User: A phenylalanine sits at the heart of this site on transcription elongation factor Spt4 from Thermoprotei. How does this minibinder meet it?

Target: MDRGKPEEGEGPCQGERKVSKRTSARFKCCLKCKALLPNQANICPNCKSSEFTTDWSGIVIVFDPENSAIAKTLNLTKPGRYAIRCK

Starting binder: QINIKDFRLTDISFEEDEDGNEYYVFYFVPKNKSKKYDLAKIAFRAKDIYKSTGIAKFYKKDKNGKLILEFEQERKFSELQ

This is the structural model for those sequences.
Amino acid sequence: MDRGKPEEGEGPCQGERKVSKRTSARFKCCLKCKALLPNQANICPNCKSSEFTTDWSGIVIVFDPENSAIAKTLNLTKPGRYAIRCK
Amino acid sequence: QINIKDFRLTDISFEEDEDGNEYYVFYFVPKNKSKKYDLAKIAFRAKDIYKSTGIAKFYKKDKNGKLILEFEQERKFSELQ
Repeated sequence: MDRGKPEEGEGPCQGERKVSKRTSARFKCCLKCKALLPNQANICPNCKSSEFTTDWSGIVIVFDPENSAIAKTLNLTKPGRYAIRCK
Repeated sequence: QINIKDFRLTDISFEEDEDGNEYYVFYFVPKNKSKKYDLAKIAFRAKDIYKSTGIAKFYKKDKNGKLILEFEQERKFSELQ
């Protein structure tokens, strides 16, 4: 029963689910570009949108979007901090 | 033998397992497309990450584009500097 032990460097898919409540309370997600912003932000600095949601999960920090499979899948073109799922 | 310096960091994700343990997962691609692997990743416990050891996993895409784990190597977080 060692599959749940994280000391071997495994990153299970379920990590995204536990980010939802506490981290969502500190950050909101731009609905247009998925950027994570502090809750007091009124304008997304990435895309200038004012449409945000607190219904997001998963965090990815993208350094090199041109060579990132994650960024291609999420349609992210700029470096930054993004939600993996943003509704 | 694989040198992580031949790879470029592209992303960091924050993940949590089913027991509540938190990890930073680092994703890498080769700097030169002629290398044997297409993707590497390594997860470290977020708690006390500077002393953490993770398993670097190196993947190669098959002809269908699926990532196949080809090699594993233990690495300390301090070695990614």

Expert: The binder's first strand pairs with the target backbone from I59 to D64, with binder L9 and I12 against that phenylalanine, F63. Binder R8 forms a salt bridge with target D64, and binder Y27 rests on target I70. All structures and outcomes here are computed, not measured.

User: The first trial mutates the binder with D11E, F14I and V29H. Is predicted binding stronger or weaker?

Expert: Weaker, with no reliable placement on the target. Originally, D11 hydrogen-bonds to target S68, F14 pairs with target I59, and V29 grazes target N67. No single mutation can be blamed.

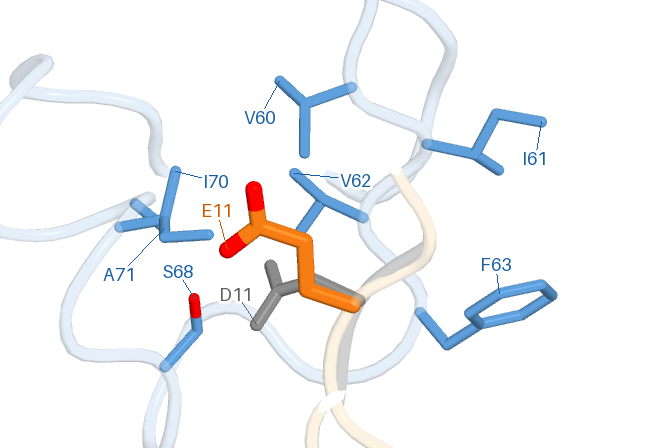
D11E near target S68 and I70, overlaid on the earlier pose, with the old side chain gray, the new orange and target residues blue. Throughout, dashed lines are the polar contacts of just the one model drawn; a bond that most other predictions lack is treated as absent in the text.

User: Sort L9E, I12T and Y27F together: predicted stronger binder, weaker binder or no change?

Expert: Much weaker, with no dependable pose. Both side chains on target F63 become polar, plausibly a poor match for its ring, though Y27 changes too.

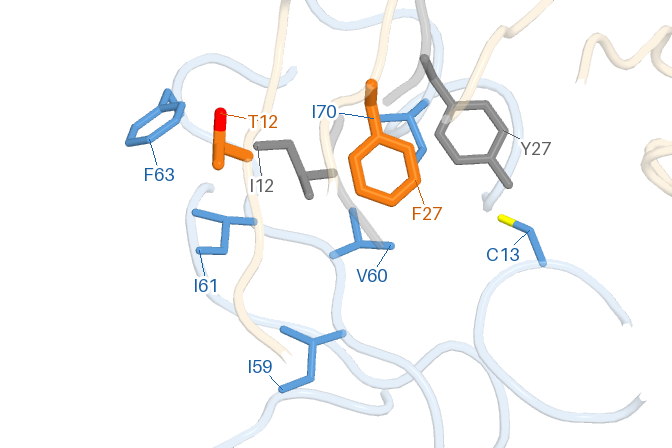
I12T and Y27F near target I61, F63 and I70.

User: Are D17I, D19N and V29K a predicted gain or loss?

Expert: Seemingly a large loss, and the pose becomes uncertain. These positions had little or no target contact, so the contacts leave it unexplained.

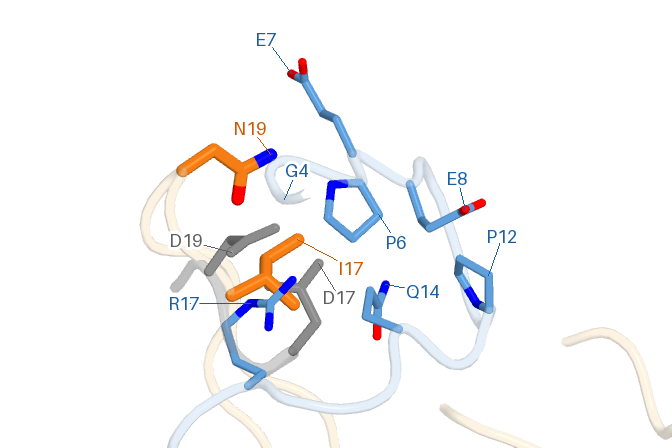
D17I and D19N near target G4 and P6.

User: Is it true that E16L leaves predicted binding unaffected?

Expert: No, it drops, and the binder has no convincing placement. E16 only brushes target K18 and V19; losing a negative charge near that lysine might matter.

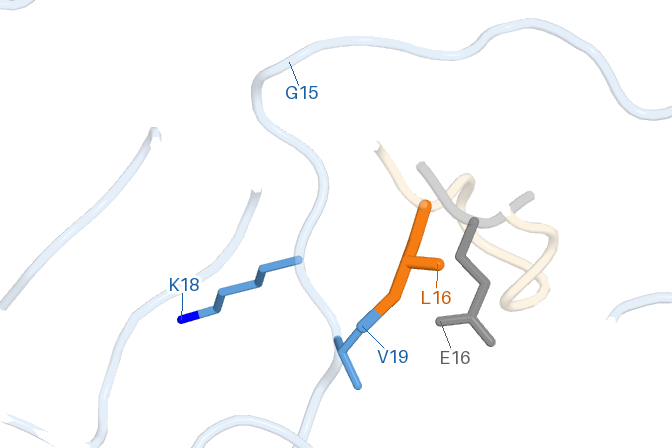
E16L beside target K18 and V19.

User: Does T53P reduce predicted affinity?

Expert: No, it seems to increase, making this the running best. Neither residue at this loop position steadily touches the target. The pose shifts and binder T10 loses its packing on target S68. Proline may stiffen the loop, but the contacts don't explain the gain.

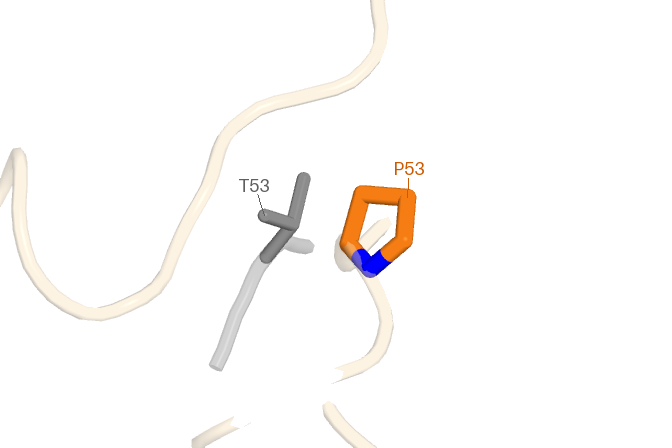
T53P, with no target residue close enough to draw.

User: Pick a word for the V29Y variant's predicted binding: stronger or weaker?

Expert: Weaker, by a lot. V29, on the second strand, lies against target N67, and with tyrosine no trustworthy pose emerges. The spot may suit a small nonpolar side chain.

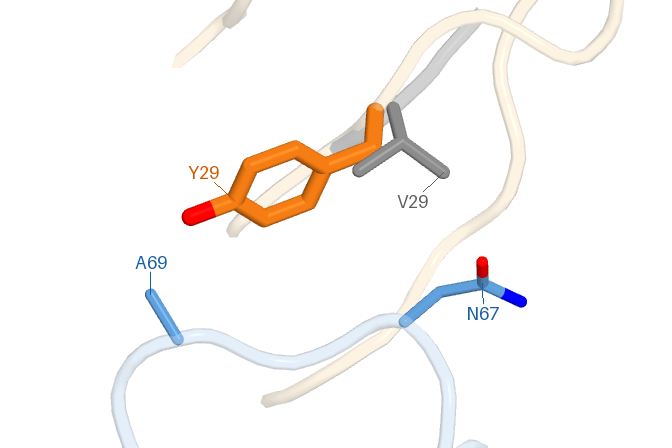
V29Y near target N67 and A69.

User: Where does I12K fall in the predictions: stronger, weaker or unchanged?

Expert: Weaker. Lysine keeps the backbone bond to target I61 and the contact with F63, while the pose moves and binder T10 regains target S68. A flexible, charged side chain probably fits this greasy patch less well.

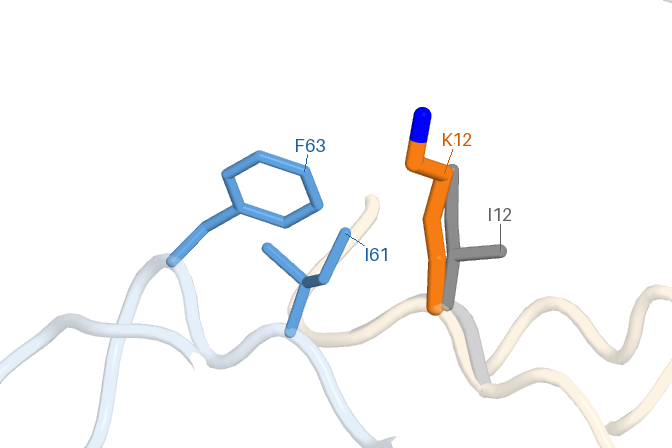
I12K beside target I61 and F63, with the old binder overlaid on the new pose.

User: Is S13A a modelled gain or loss?

Expert: Seemingly a gain, and the new running best. Both residues touch target V60, but a methyl group likely suits valine better than a hydroxyl does. Binder T10 also recovers its packing on target S68.

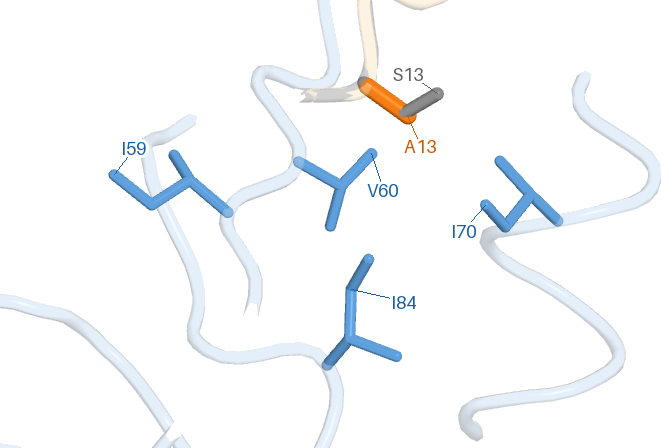
S13A near target V60, I70 and I84.

User: Would D11S with F14Y leave predicted binding unaffected?

Expert: No, it rises, and both are carried forward. S11 keeps the hydrogen bond to target S68 but stops touching target I70. Y14 keeps the backbone bond to target I59 but loses the packing F14 had there. Removing a charge beside I70 may help, though neither mutation is isolated.

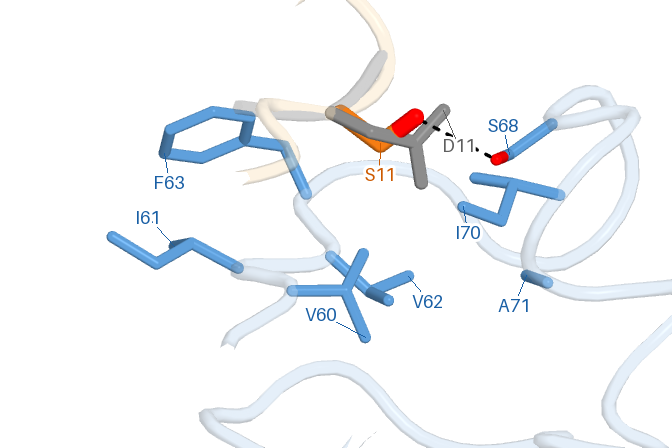
D11S near target V60, S68 and I70.

User: Do R8Y and V29Q reduce predicted affinity?

Expert: Yes, it seems to fall sharply, leaving no credible pose. Tyrosine cannot make R8's salt bridge with target D64, and glutamine replaces the valine against target N67. Either could be responsible.

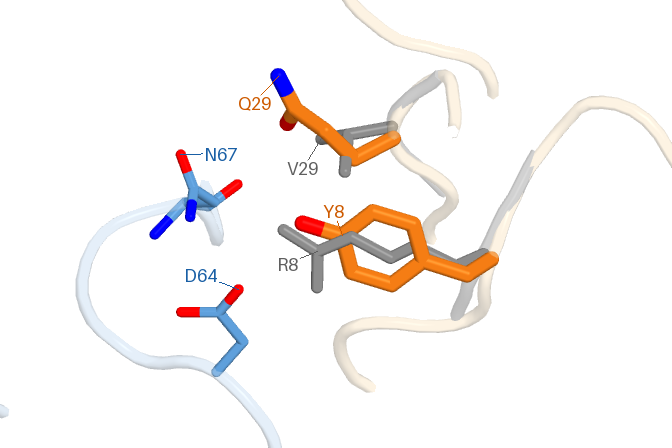
R8Y and V29Q near target D64 and N67, overlaid on the earlier pose.

User: With L9V and Y27L, is predicted binding stronger or weaker?

Expert: Far weaker. V9 still meets target F63, and L27 still meets target I70. Both are smaller than before, so they may cover those residues less fully.

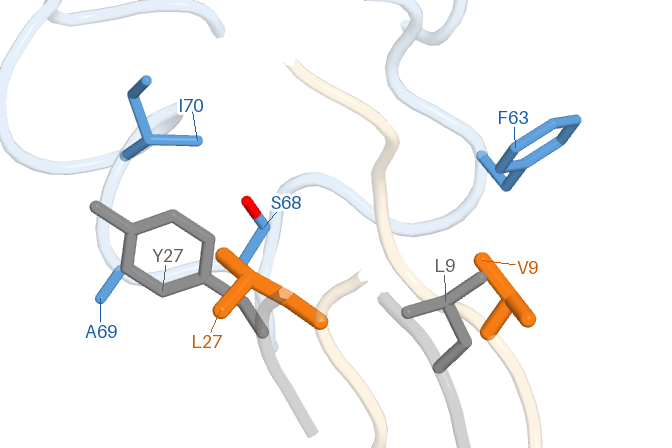
L9V and Y27L near target F63 and I70.

User: Classify E72Q: predicted stronger, weaker or no change?

Expert: Essentially no change, so the running best stays. Neither residue makes lasting target contact from the binder's fifth strand.

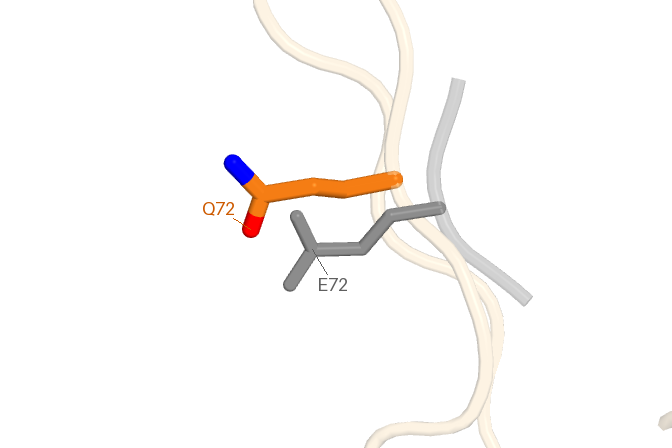
E72Q, with no target residue within drawing range.

User: Does I12A come out as a predicted gain or loss?

Expert: Seemingly a large loss. The backbone bond to target I61 survives, but alanine no longer reaches F63 and the pose shifts. Strand pairing apparently needs side-chain packing to support it.

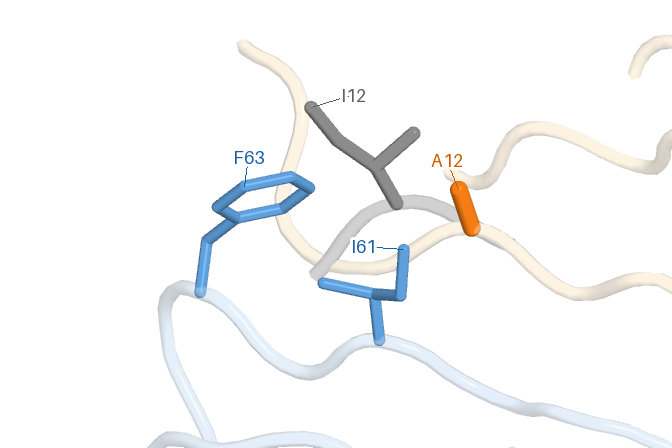
I12A beside target I61 and F63.

User: Is it true that A56G, E70I and E74K leave predicted binding unaffected?

Expert: Yes, essentially, and they are not kept. These binder positions have no steady target contact before or after.

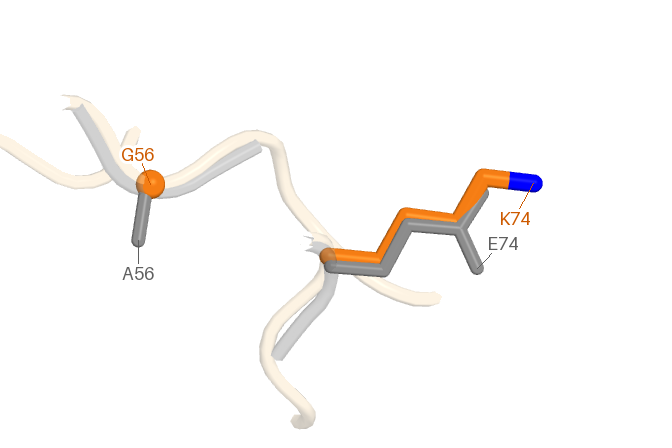
A56G and E74K, with the old binder overlaid on the new pose and no target residue close enough to draw.

User: Do N32D, E74K and E79D reduce predicted affinity?

Expert: Yes, it seems to decrease. None holds a contact with the target in either form, so the cause is unclear.

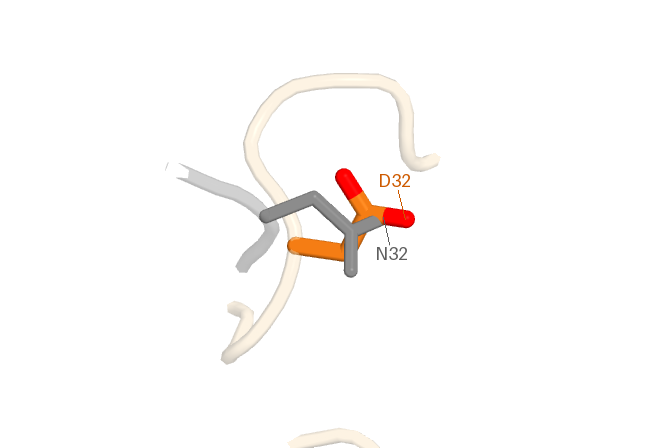
N32D, with no target residue near enough to show.

User: Stronger or weaker is the prediction for L9Y with I12Q?

Expert: Much weaker, with no reliable placement. Both partners of target F63 change, one to a bulky ring and one to a polar amide, probably spoiling the fit around it.

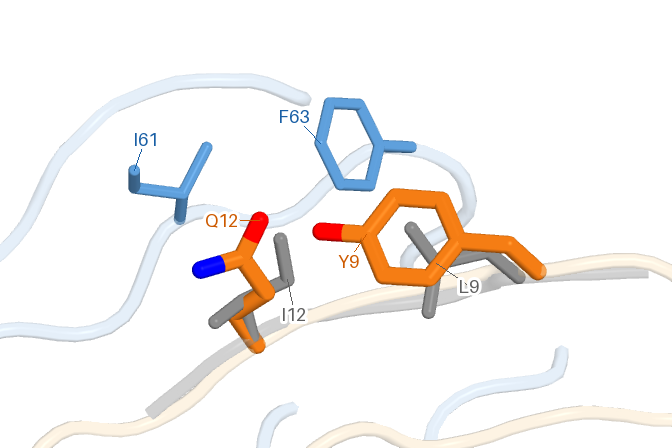
L9Y and I12Q near target I61 and F63, overlaid on the earlier pose.

User: Sort S11L with I12L: predicted stronger, weaker or no change?

Expert: Far weaker. L11 trades the hydrogen bond to target S68 for packing on V60, S68, I70 and A71. L12 keeps its backbone bond but leans on target I61 instead of F63. In the shifted pose, binder Y14 gains packing on target I59, while binder T10 loses target S68 and binder E15 loses target I84. The added greasy contacts apparently don't repay the lost ones.

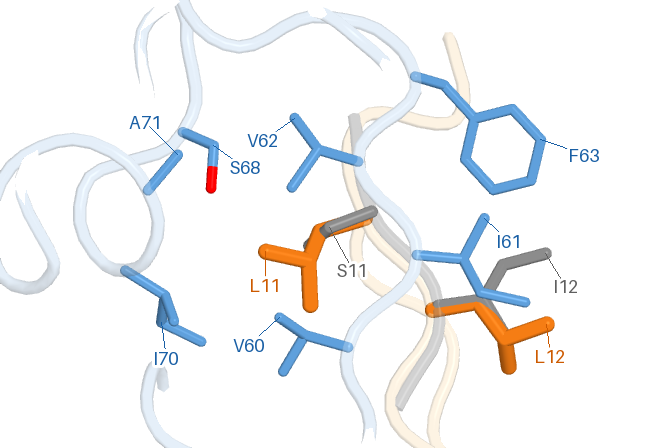
S11L and I12L near target I61, F63, S68 and I70, with the old binder overlaid on the new pose.

User: Is A13S a predicted gain or loss?

Expert: Seemingly a large loss. Serine still touches target V60, but the pose moves. This reversal supports the idea that a hydroxyl is unwelcome there.

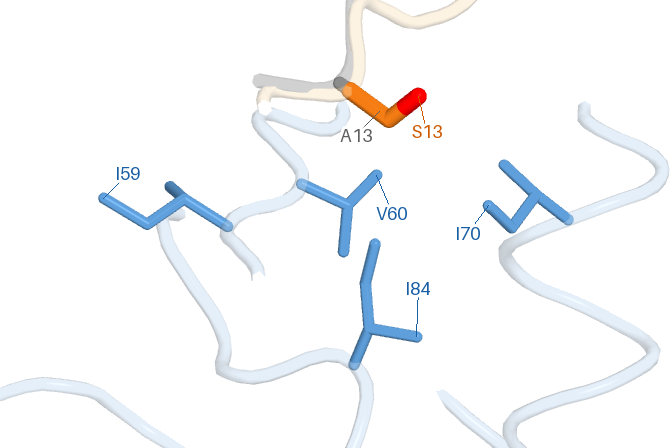
A13S near target V60 and I84, with the old binder overlaid on the new pose.

User: Would Y14I, A43Y and D48G leave predicted binding unaffected?

Expert: No, it rises, and all three are kept. I14 retains the backbone bond to target I59 and adds packing on it, while positions 43 and 48 make no steady target contact. Isoleucine suits strands and greasy neighbors, but its contribution isn't isolated, and it also appeared in the first trial's weaker variant.

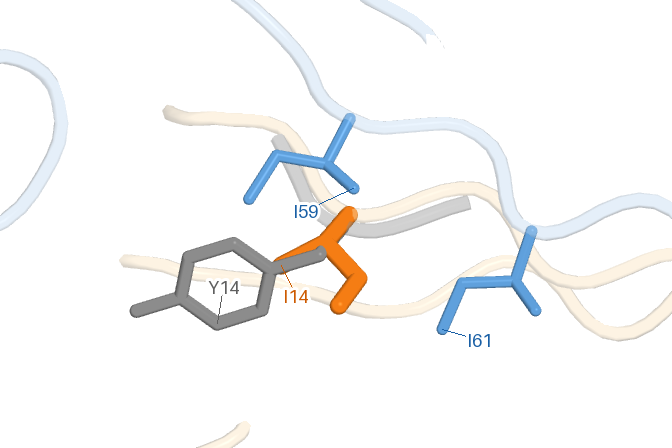
Y14I near target I59 and I61, with the old binder overlaid on the new pose.

User: Which design is best overall?

Expert: That last one, with a confidently modelled interface and far stronger predicted binding than the start. It carries D11S, S13A, F14I, A43Y, D48G and T53P.

Final binder: QINIKDFRLTSIAIEEDEDGNEYYVFYFVPKNKSKKYDLAKIYFRAKGIYKSPGIAKFYKKDKNGKLILEFEQERKFSELQ

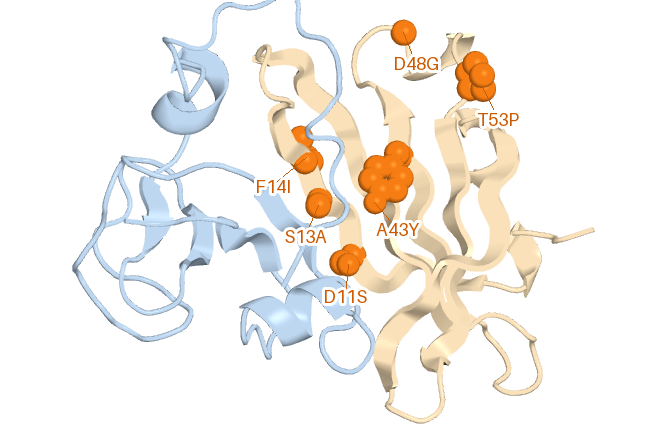
The final complex, with the target pale blue, the binder pale orange and side chains that differ from the start as orange spheres.

User: What does this target want from a binder?

Expert: The predictions favor a strand whose positions 10, 12 and 14 pair with the target backbone from I59 to D64. Target F63 is best met by leucine at binder position 9 and isoleucine at 12. Position 13 prefers alanine to serine.

With less direct evidence, they favor arginine at 8 for target D64, a small hydrogen-bonding residue at 11 for target S68, isoleucine at 14 for target I59, and tyrosine at 27 for target I70. Binder T10 and E15 add packing along the strand.

They disfavor shrinking or charging position 12, putting leucine at 16, and replacing V29 with tyrosine; every other variant altering V29 also fares worse. Extra hydrophobic contact is no guarantee of a predicted gain, particularly when packing on F63 is lost.